The target was a bacterial type-4 uracil-DNA glycosylase, with this sequence: MPRVTKLNDVNSVEKVESIRHQVQFCQDCQLARTRQRTVFGSGNPASKLMIVAEGPSAKDEQTGQPFTGPAGVLLDDVLAENQLSREQIWLTNLLKCRAFVWKDGQSNNRPPKSSEIRSCNRWLSQEVSLIAPTVILCMGTPAAKFIIRPSFRLAKERGIWFSDNGYAPFVSATYNPAYVLRMPGLGKDFYQGRRLLVEDIAEAKLKLQEVSVKSQLNLFLD

The starting minibinder was: MKKNKDEIEKLLRVFFEALLKAGKDPEKLQKVKDEFLKKARKKFPEQFEKIAEFGNTITTKYRKEPDKEKAKKIFEEELKKFKKQ

Every structure and binding outcome here was a computer prediction, not a measurement.

We begin with P26V and L37E, both in the binder's second helix. Carrying them, the binder was predicted to be impaired relative to the starting design. The pair removed a rigid proline and turned a hydrophobic leucine into an acid, but neither design had a reliable placement on the target, so contacts could not explain the loss.

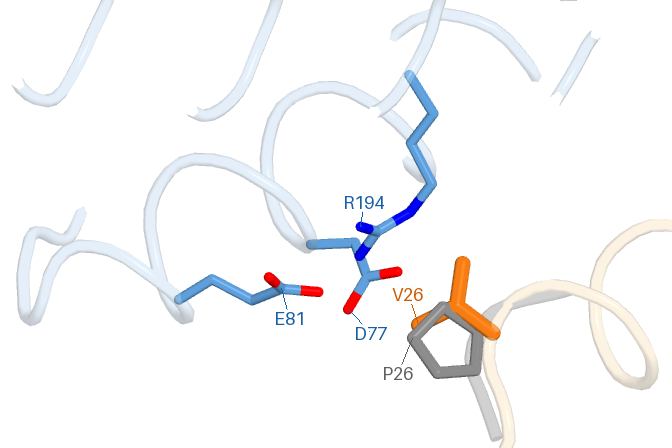
P26V near target Asp77, Glu81 and Arg194, with the old binder overlaid on the new pose, the old side chain gray, the new one orange and target residues blue. Only one of the repeated predictions is pictured each time, with dashes for its possible hydrogen bonds; the text goes by what most predictions agree on, which may be fewer bonds.

Once P26Q was adopted in trial 2, the binder was expected to bind more loosely. Glutamine gave up proline's backbone constraint, and the pose stayed uncertain. The starting sequence remained our working design.

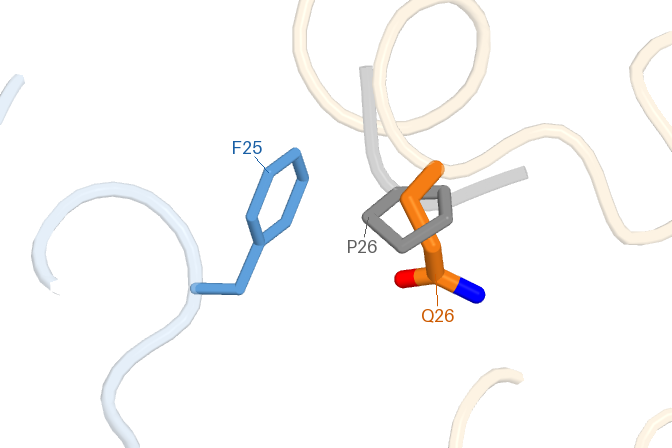
P26Q near target Phe25, with the old binder overlaid on the new pose.

Trial 3 paired K33D in the second helix with E53V in the third: predicted binding deteriorated. One mutation reversed a charge and the other removed one, and I cannot separate their effects.

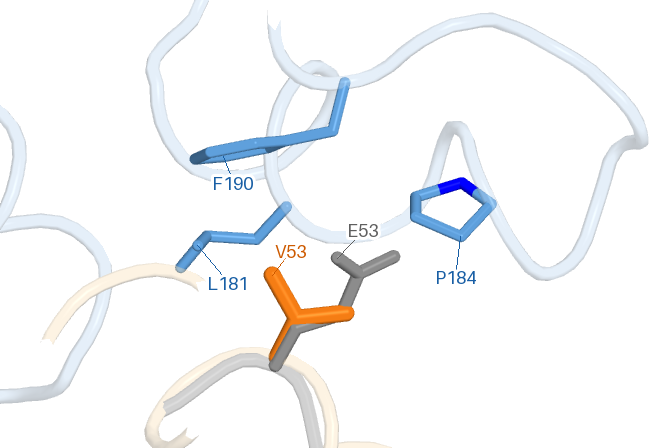
E53V near target Leu181, Pro184 and Phe190, with the old binder overlaid on the new pose.

In trial 4, the computed effect of N56Y was detrimental. A bulky ring replaced a small amide in the third helix, again with no trustworthy contacts to read.

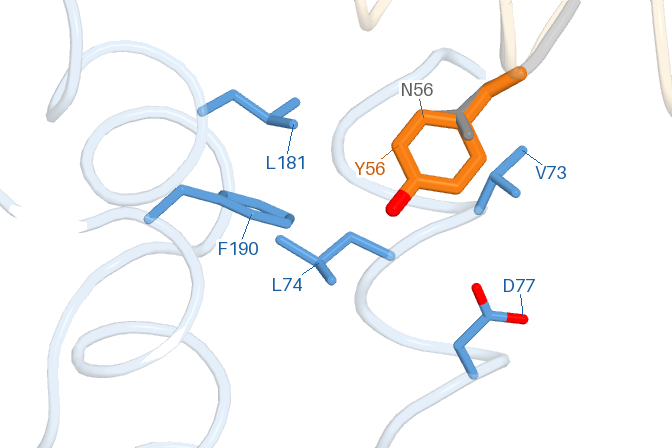
N56Y near target Val73, Leu74, Asp77, Leu181 and Phe190, with the old binder overlaid on the new pose.

Carrying E49N and R63D, both in the third helix, the binder of trial 5 was predicted to bind less well than the working design. It lost an acid at one position and gained one at the other, without finding a definite pose.

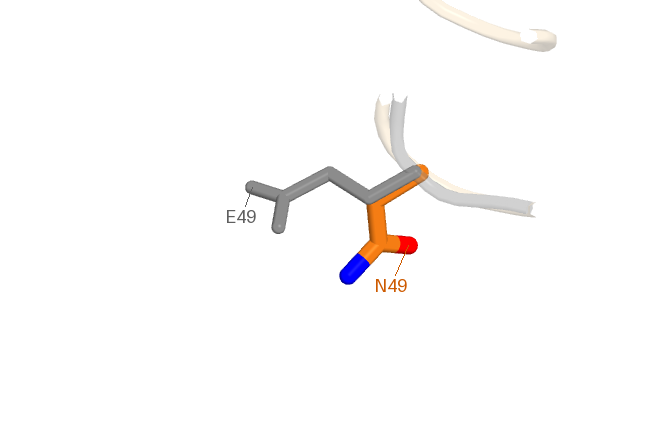
E49N, with the old binder overlaid on the new pose and no target residue close enough to draw.

With E49N alone, in trial 6, the binder was expected to bind about as before, and the mutation was not kept. The pose was still unsettled, but the comparison suggested that the previous loss came from R63D, alone or in combination.

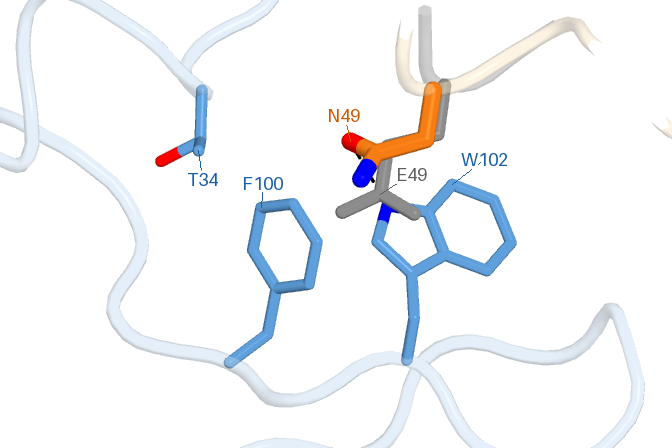
E49N near target Thr34, Phe100 and Trp102.

Trial 7 combined P26H and T59L: modelled binding deteriorated. The second helix gained an imidazole and the third traded a hydroxyl for hydrophobic bulk, with no dependable interface to tell us which mattered.

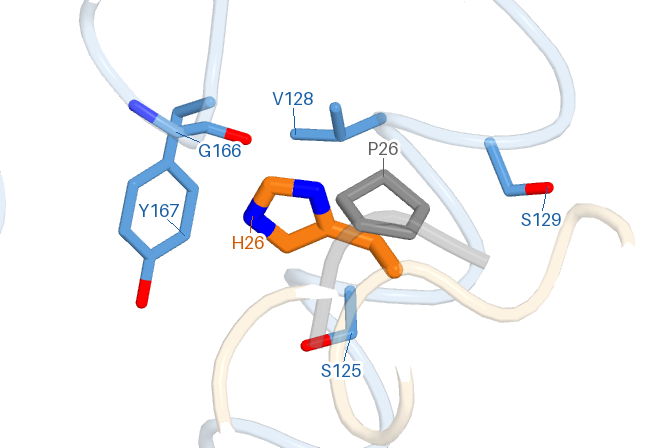
P26H near target Ser125, Val128, Ser129, Gly166 and Tyr167, with the old binder overlaid on the new pose.

In trial 8, the predicted effect of F48Y and R63Y was strongly favorable. The binder now took up a well-defined pose, and both third-helix tyrosines touched the target. Tyr48, with the hydroxyl that phenylalanine lacks, hydrogen-bonded to target Gln36. Tyr63 lay against target Phe25, where a flat ring plausibly suited an aromatic partner better than a flexible, charged arginine. The mutations arrived together, so neither could take sole credit, and both entered the working design.

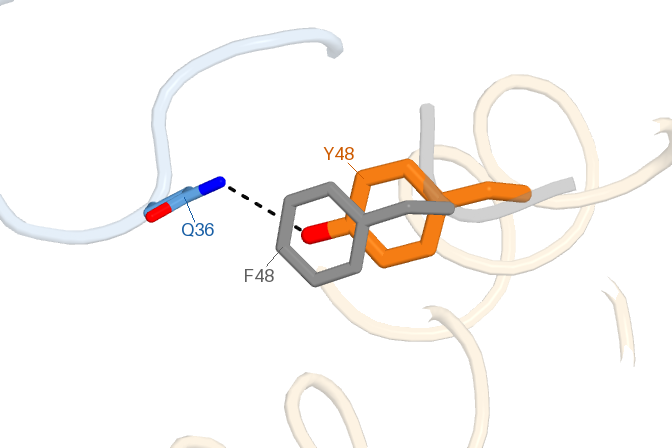
F48Y beside target Gln36.

Carrying Y63E, the binder of trial 9 was impaired in predicted binding. Glu63 still touched target Phe25, but presumably offered it much less nonpolar surface than tyrosine had. The hydrogen bond from binder Tyr48 to target Gln36 also disappeared. We kept Tyr63.

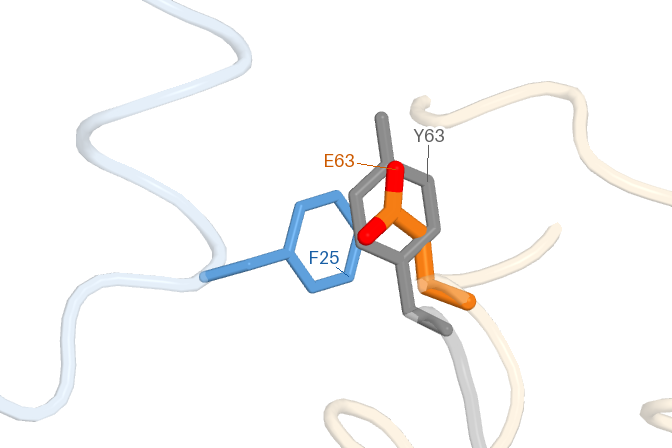
Y63E beside target Phe25.

Once E53A was adopted in trial 10, the binder was predicted to bind more tightly, and this became the working design. Glu53 had rested against target Arg33 without forming a salt bridge, and alanine kept the contact. Perhaps a small, helix-friendly side chain fitted more easily, though the contacts did not settle it. Notice that binder Tyr48 lost its hydrogen bond to target Gln36 here too, so that bond appeared dispensable.

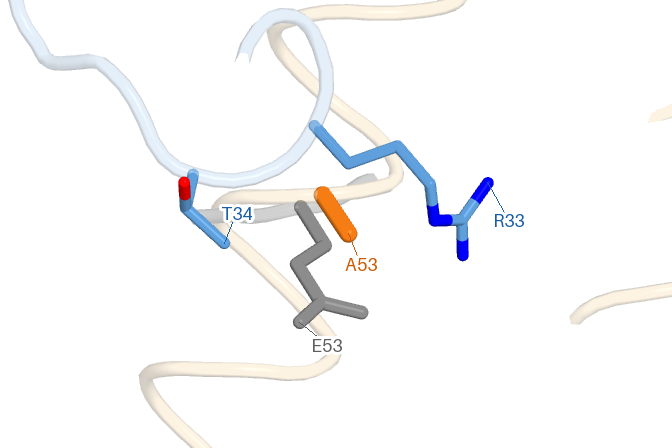
E53A beside target Arg33 and Thr34.

Trial 11 made L37Y in the second helix: computed binding deteriorated versus the working design. Tyrosine leaned on target Gln36 as leucine had, while binder Tyr48 regained its bond to Gln36 and also met target Trp102. Added contacts, then, did not guarantee a better prediction. The ring may have been an awkward fit, and Leu37 stayed.

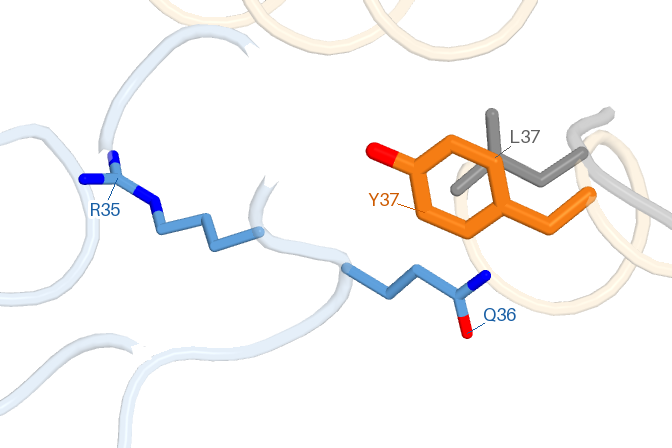
L37Y beside target Arg35 and Gln36.

In trial 12, the predicted effect of N4E was neutral. Neither side chain at this first-helix position made lasting contact with the target, which probably explained why the added charge mattered so little. It was not carried forward.

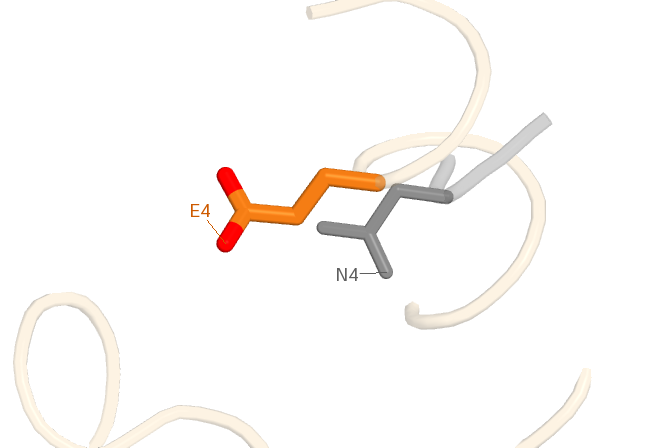
N4E, with no target residue close enough to draw.

Carrying Y63K, the binder of trial 13 was severely impaired in predicted binding. The ring that had covered target Phe25 was gone, and the pose became unreliable. Glutamate had at least preserved the pose, so I suspect that positive charge was an extra liability near this arginine-rich surface. That would also fit the original Arg63.

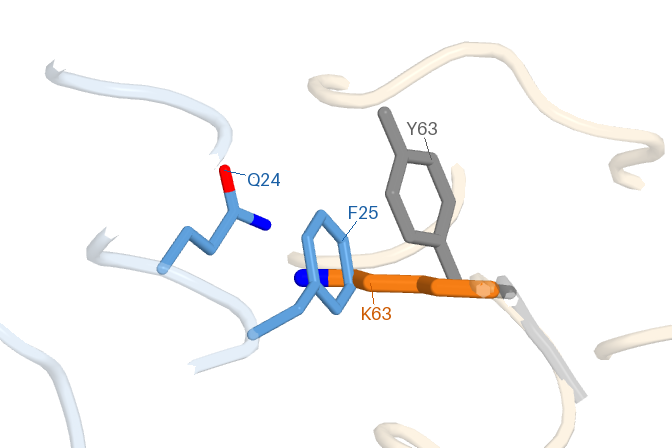
Y63K near target Gln24 and Phe25, with the variant overlaid on the earlier design's pose.

Once T60S was adopted in trial 14, the binder was expected to bind more tightly. In the third helix, Thr60 had nestled against target Phe25 and Gln27. Serine kept that packing and added hydrogen bonds to Gln27 and to the Phe25 backbone. Losing the methyl group probably freed the hydroxyl to reach these partners. Ser60 joined the working design.

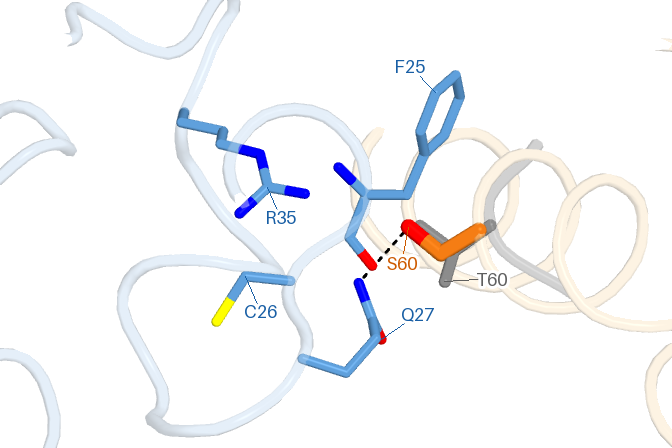
T60S beside target Phe25, Cys26, Gln27 and Arg35.

Trial 15 brought P26E and R41P into the second helix: predicted binding deteriorated sharply, and no credible pose remained. Pro26 had sat against target His21 and Phe25, its backbone hydrogen-bonding to Gln24, whereas Arg41 had only grazed target Trp102. Removing the first proline could have spoiled that packing, and introducing the second could have disrupted the helix.

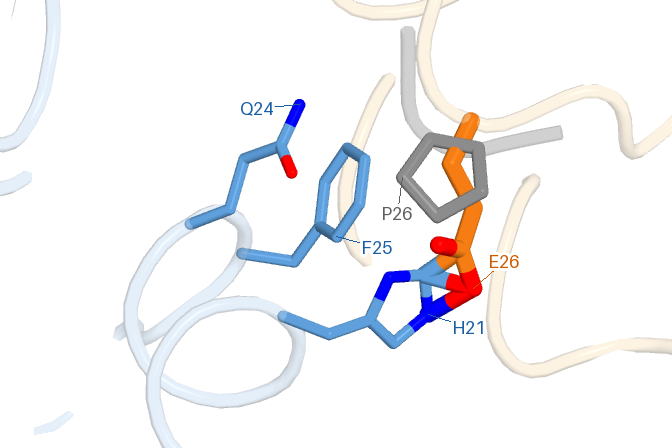
P26E beside target His21, Gln24 and Phe25.

In trial 16, the modelled effect of D34S and K64D was strongly detrimental, and the pose again became uncertain. Asp34, in the second helix, had formed a salt bridge with target Arg37. Lys64, in the third, had lain along target Phe25 and hydrogen-bonded to its backbone. Serine lacks the charge for the first job, and aspartate lacks the reach and the donor group for the second. Either loss, or both, could have been responsible.

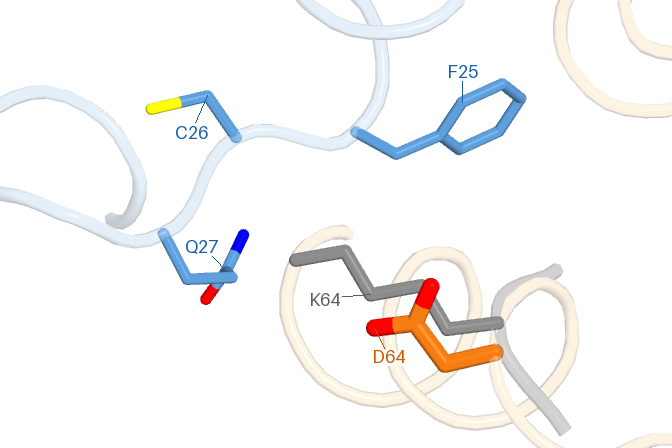
K64D beside target Phe25, Cys26 and Gln27.

Carrying P26D alone, the binder of trial 17 was predicted to be badly impaired. The proline's contacts with target His21, Gln24 and Phe25 gave way to an unresolved pose. Every variant that replaced Pro26 had fared worse, which suggested that its compact, rigid ring both shaped the start of the helix and fitted the target.

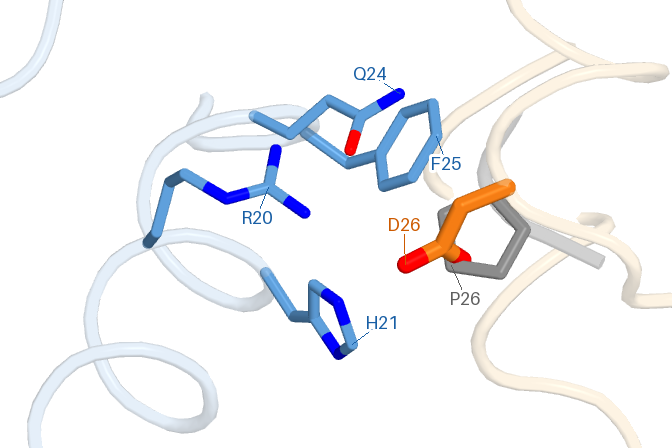
P26D beside target Arg20, His21, Gln24 and Phe25.

Once Y63E was introduced again in trial 18, now alongside Ala53 and Ser60, the binder was expected to bind more loosely. Glutamate still reached target Phe25, but binder Lys64 no longer packed there, and binder Glu27 lost its salt bridge to target Arg20. The tyrosine seemed to help hold the surrounding interface in place, and it stayed.

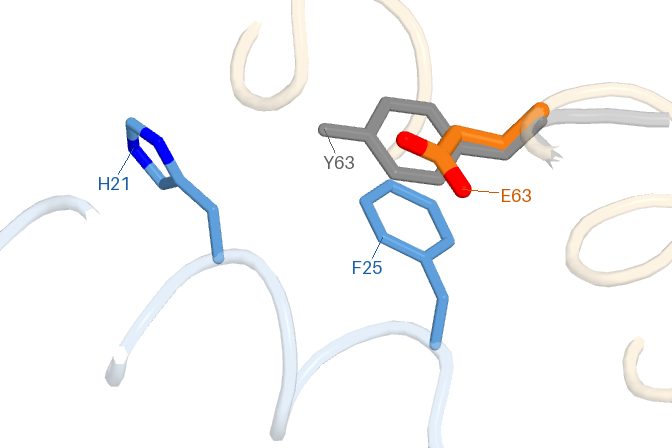
Y63E beside target His21 and Phe25.

The best design overall was therefore the one from trial 14, carrying F48Y, E53A, T60S and R63Y, with a confident interface and far better predicted binding than the start.

Its sequence was: MKKNKDEIEKLLRVFFEALLKAGKDPEKLQKVKDEFLKKARKKFPEQYEKIAAFGNTITSKYYKEPDKEKAKKIFEEELKKFKKQ

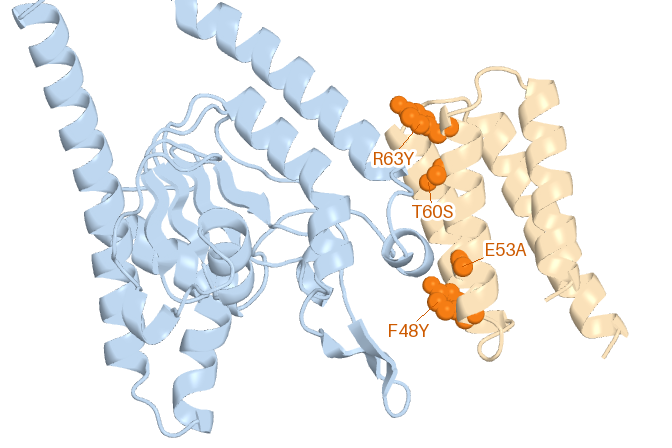
The final complex, with the target pale blue, the binder pale orange and side chains that differ from the start as orange spheres.

So what did this target want? Above all, the predictions favored surrounding its Phe25, using binder Pro26 and Leu29 from the second helix and Thr59, Ser60, Tyr63 and Lys64 from the third. They preferred a proline at 26, an aromatic ring at 63 and a small hydroxyl at 60 that could bond to target Gln27 and the Phe25 backbone.

Around that core, binder Glu27 and Asp34 paired with target Arg20 and Arg37. Binder Asn56 hydrogen-bonded to the backbone of target Ala32, Arg33 and Arg35, and binder Gln30 to that of Gln36, while binder Glu49 rested on target Trp102. These contacts described the final model, but most were never tested singly in that pose. Against target Arg33, the predictions favored alanine over glutamate at 53, and against Gln36, leucine over tyrosine at 37. Binder Lys33 remained close to the like charge of target Arg35, although its only replacement, made in a pair before the pose emerged, had not helped.

The predictions argued against replacing Pro26, putting a charge at 63, especially a positive one, or giving up Asp34 and Lys64 together. They also gave no reason to chase the Tyr48 hydrogen bond, which the best design did without.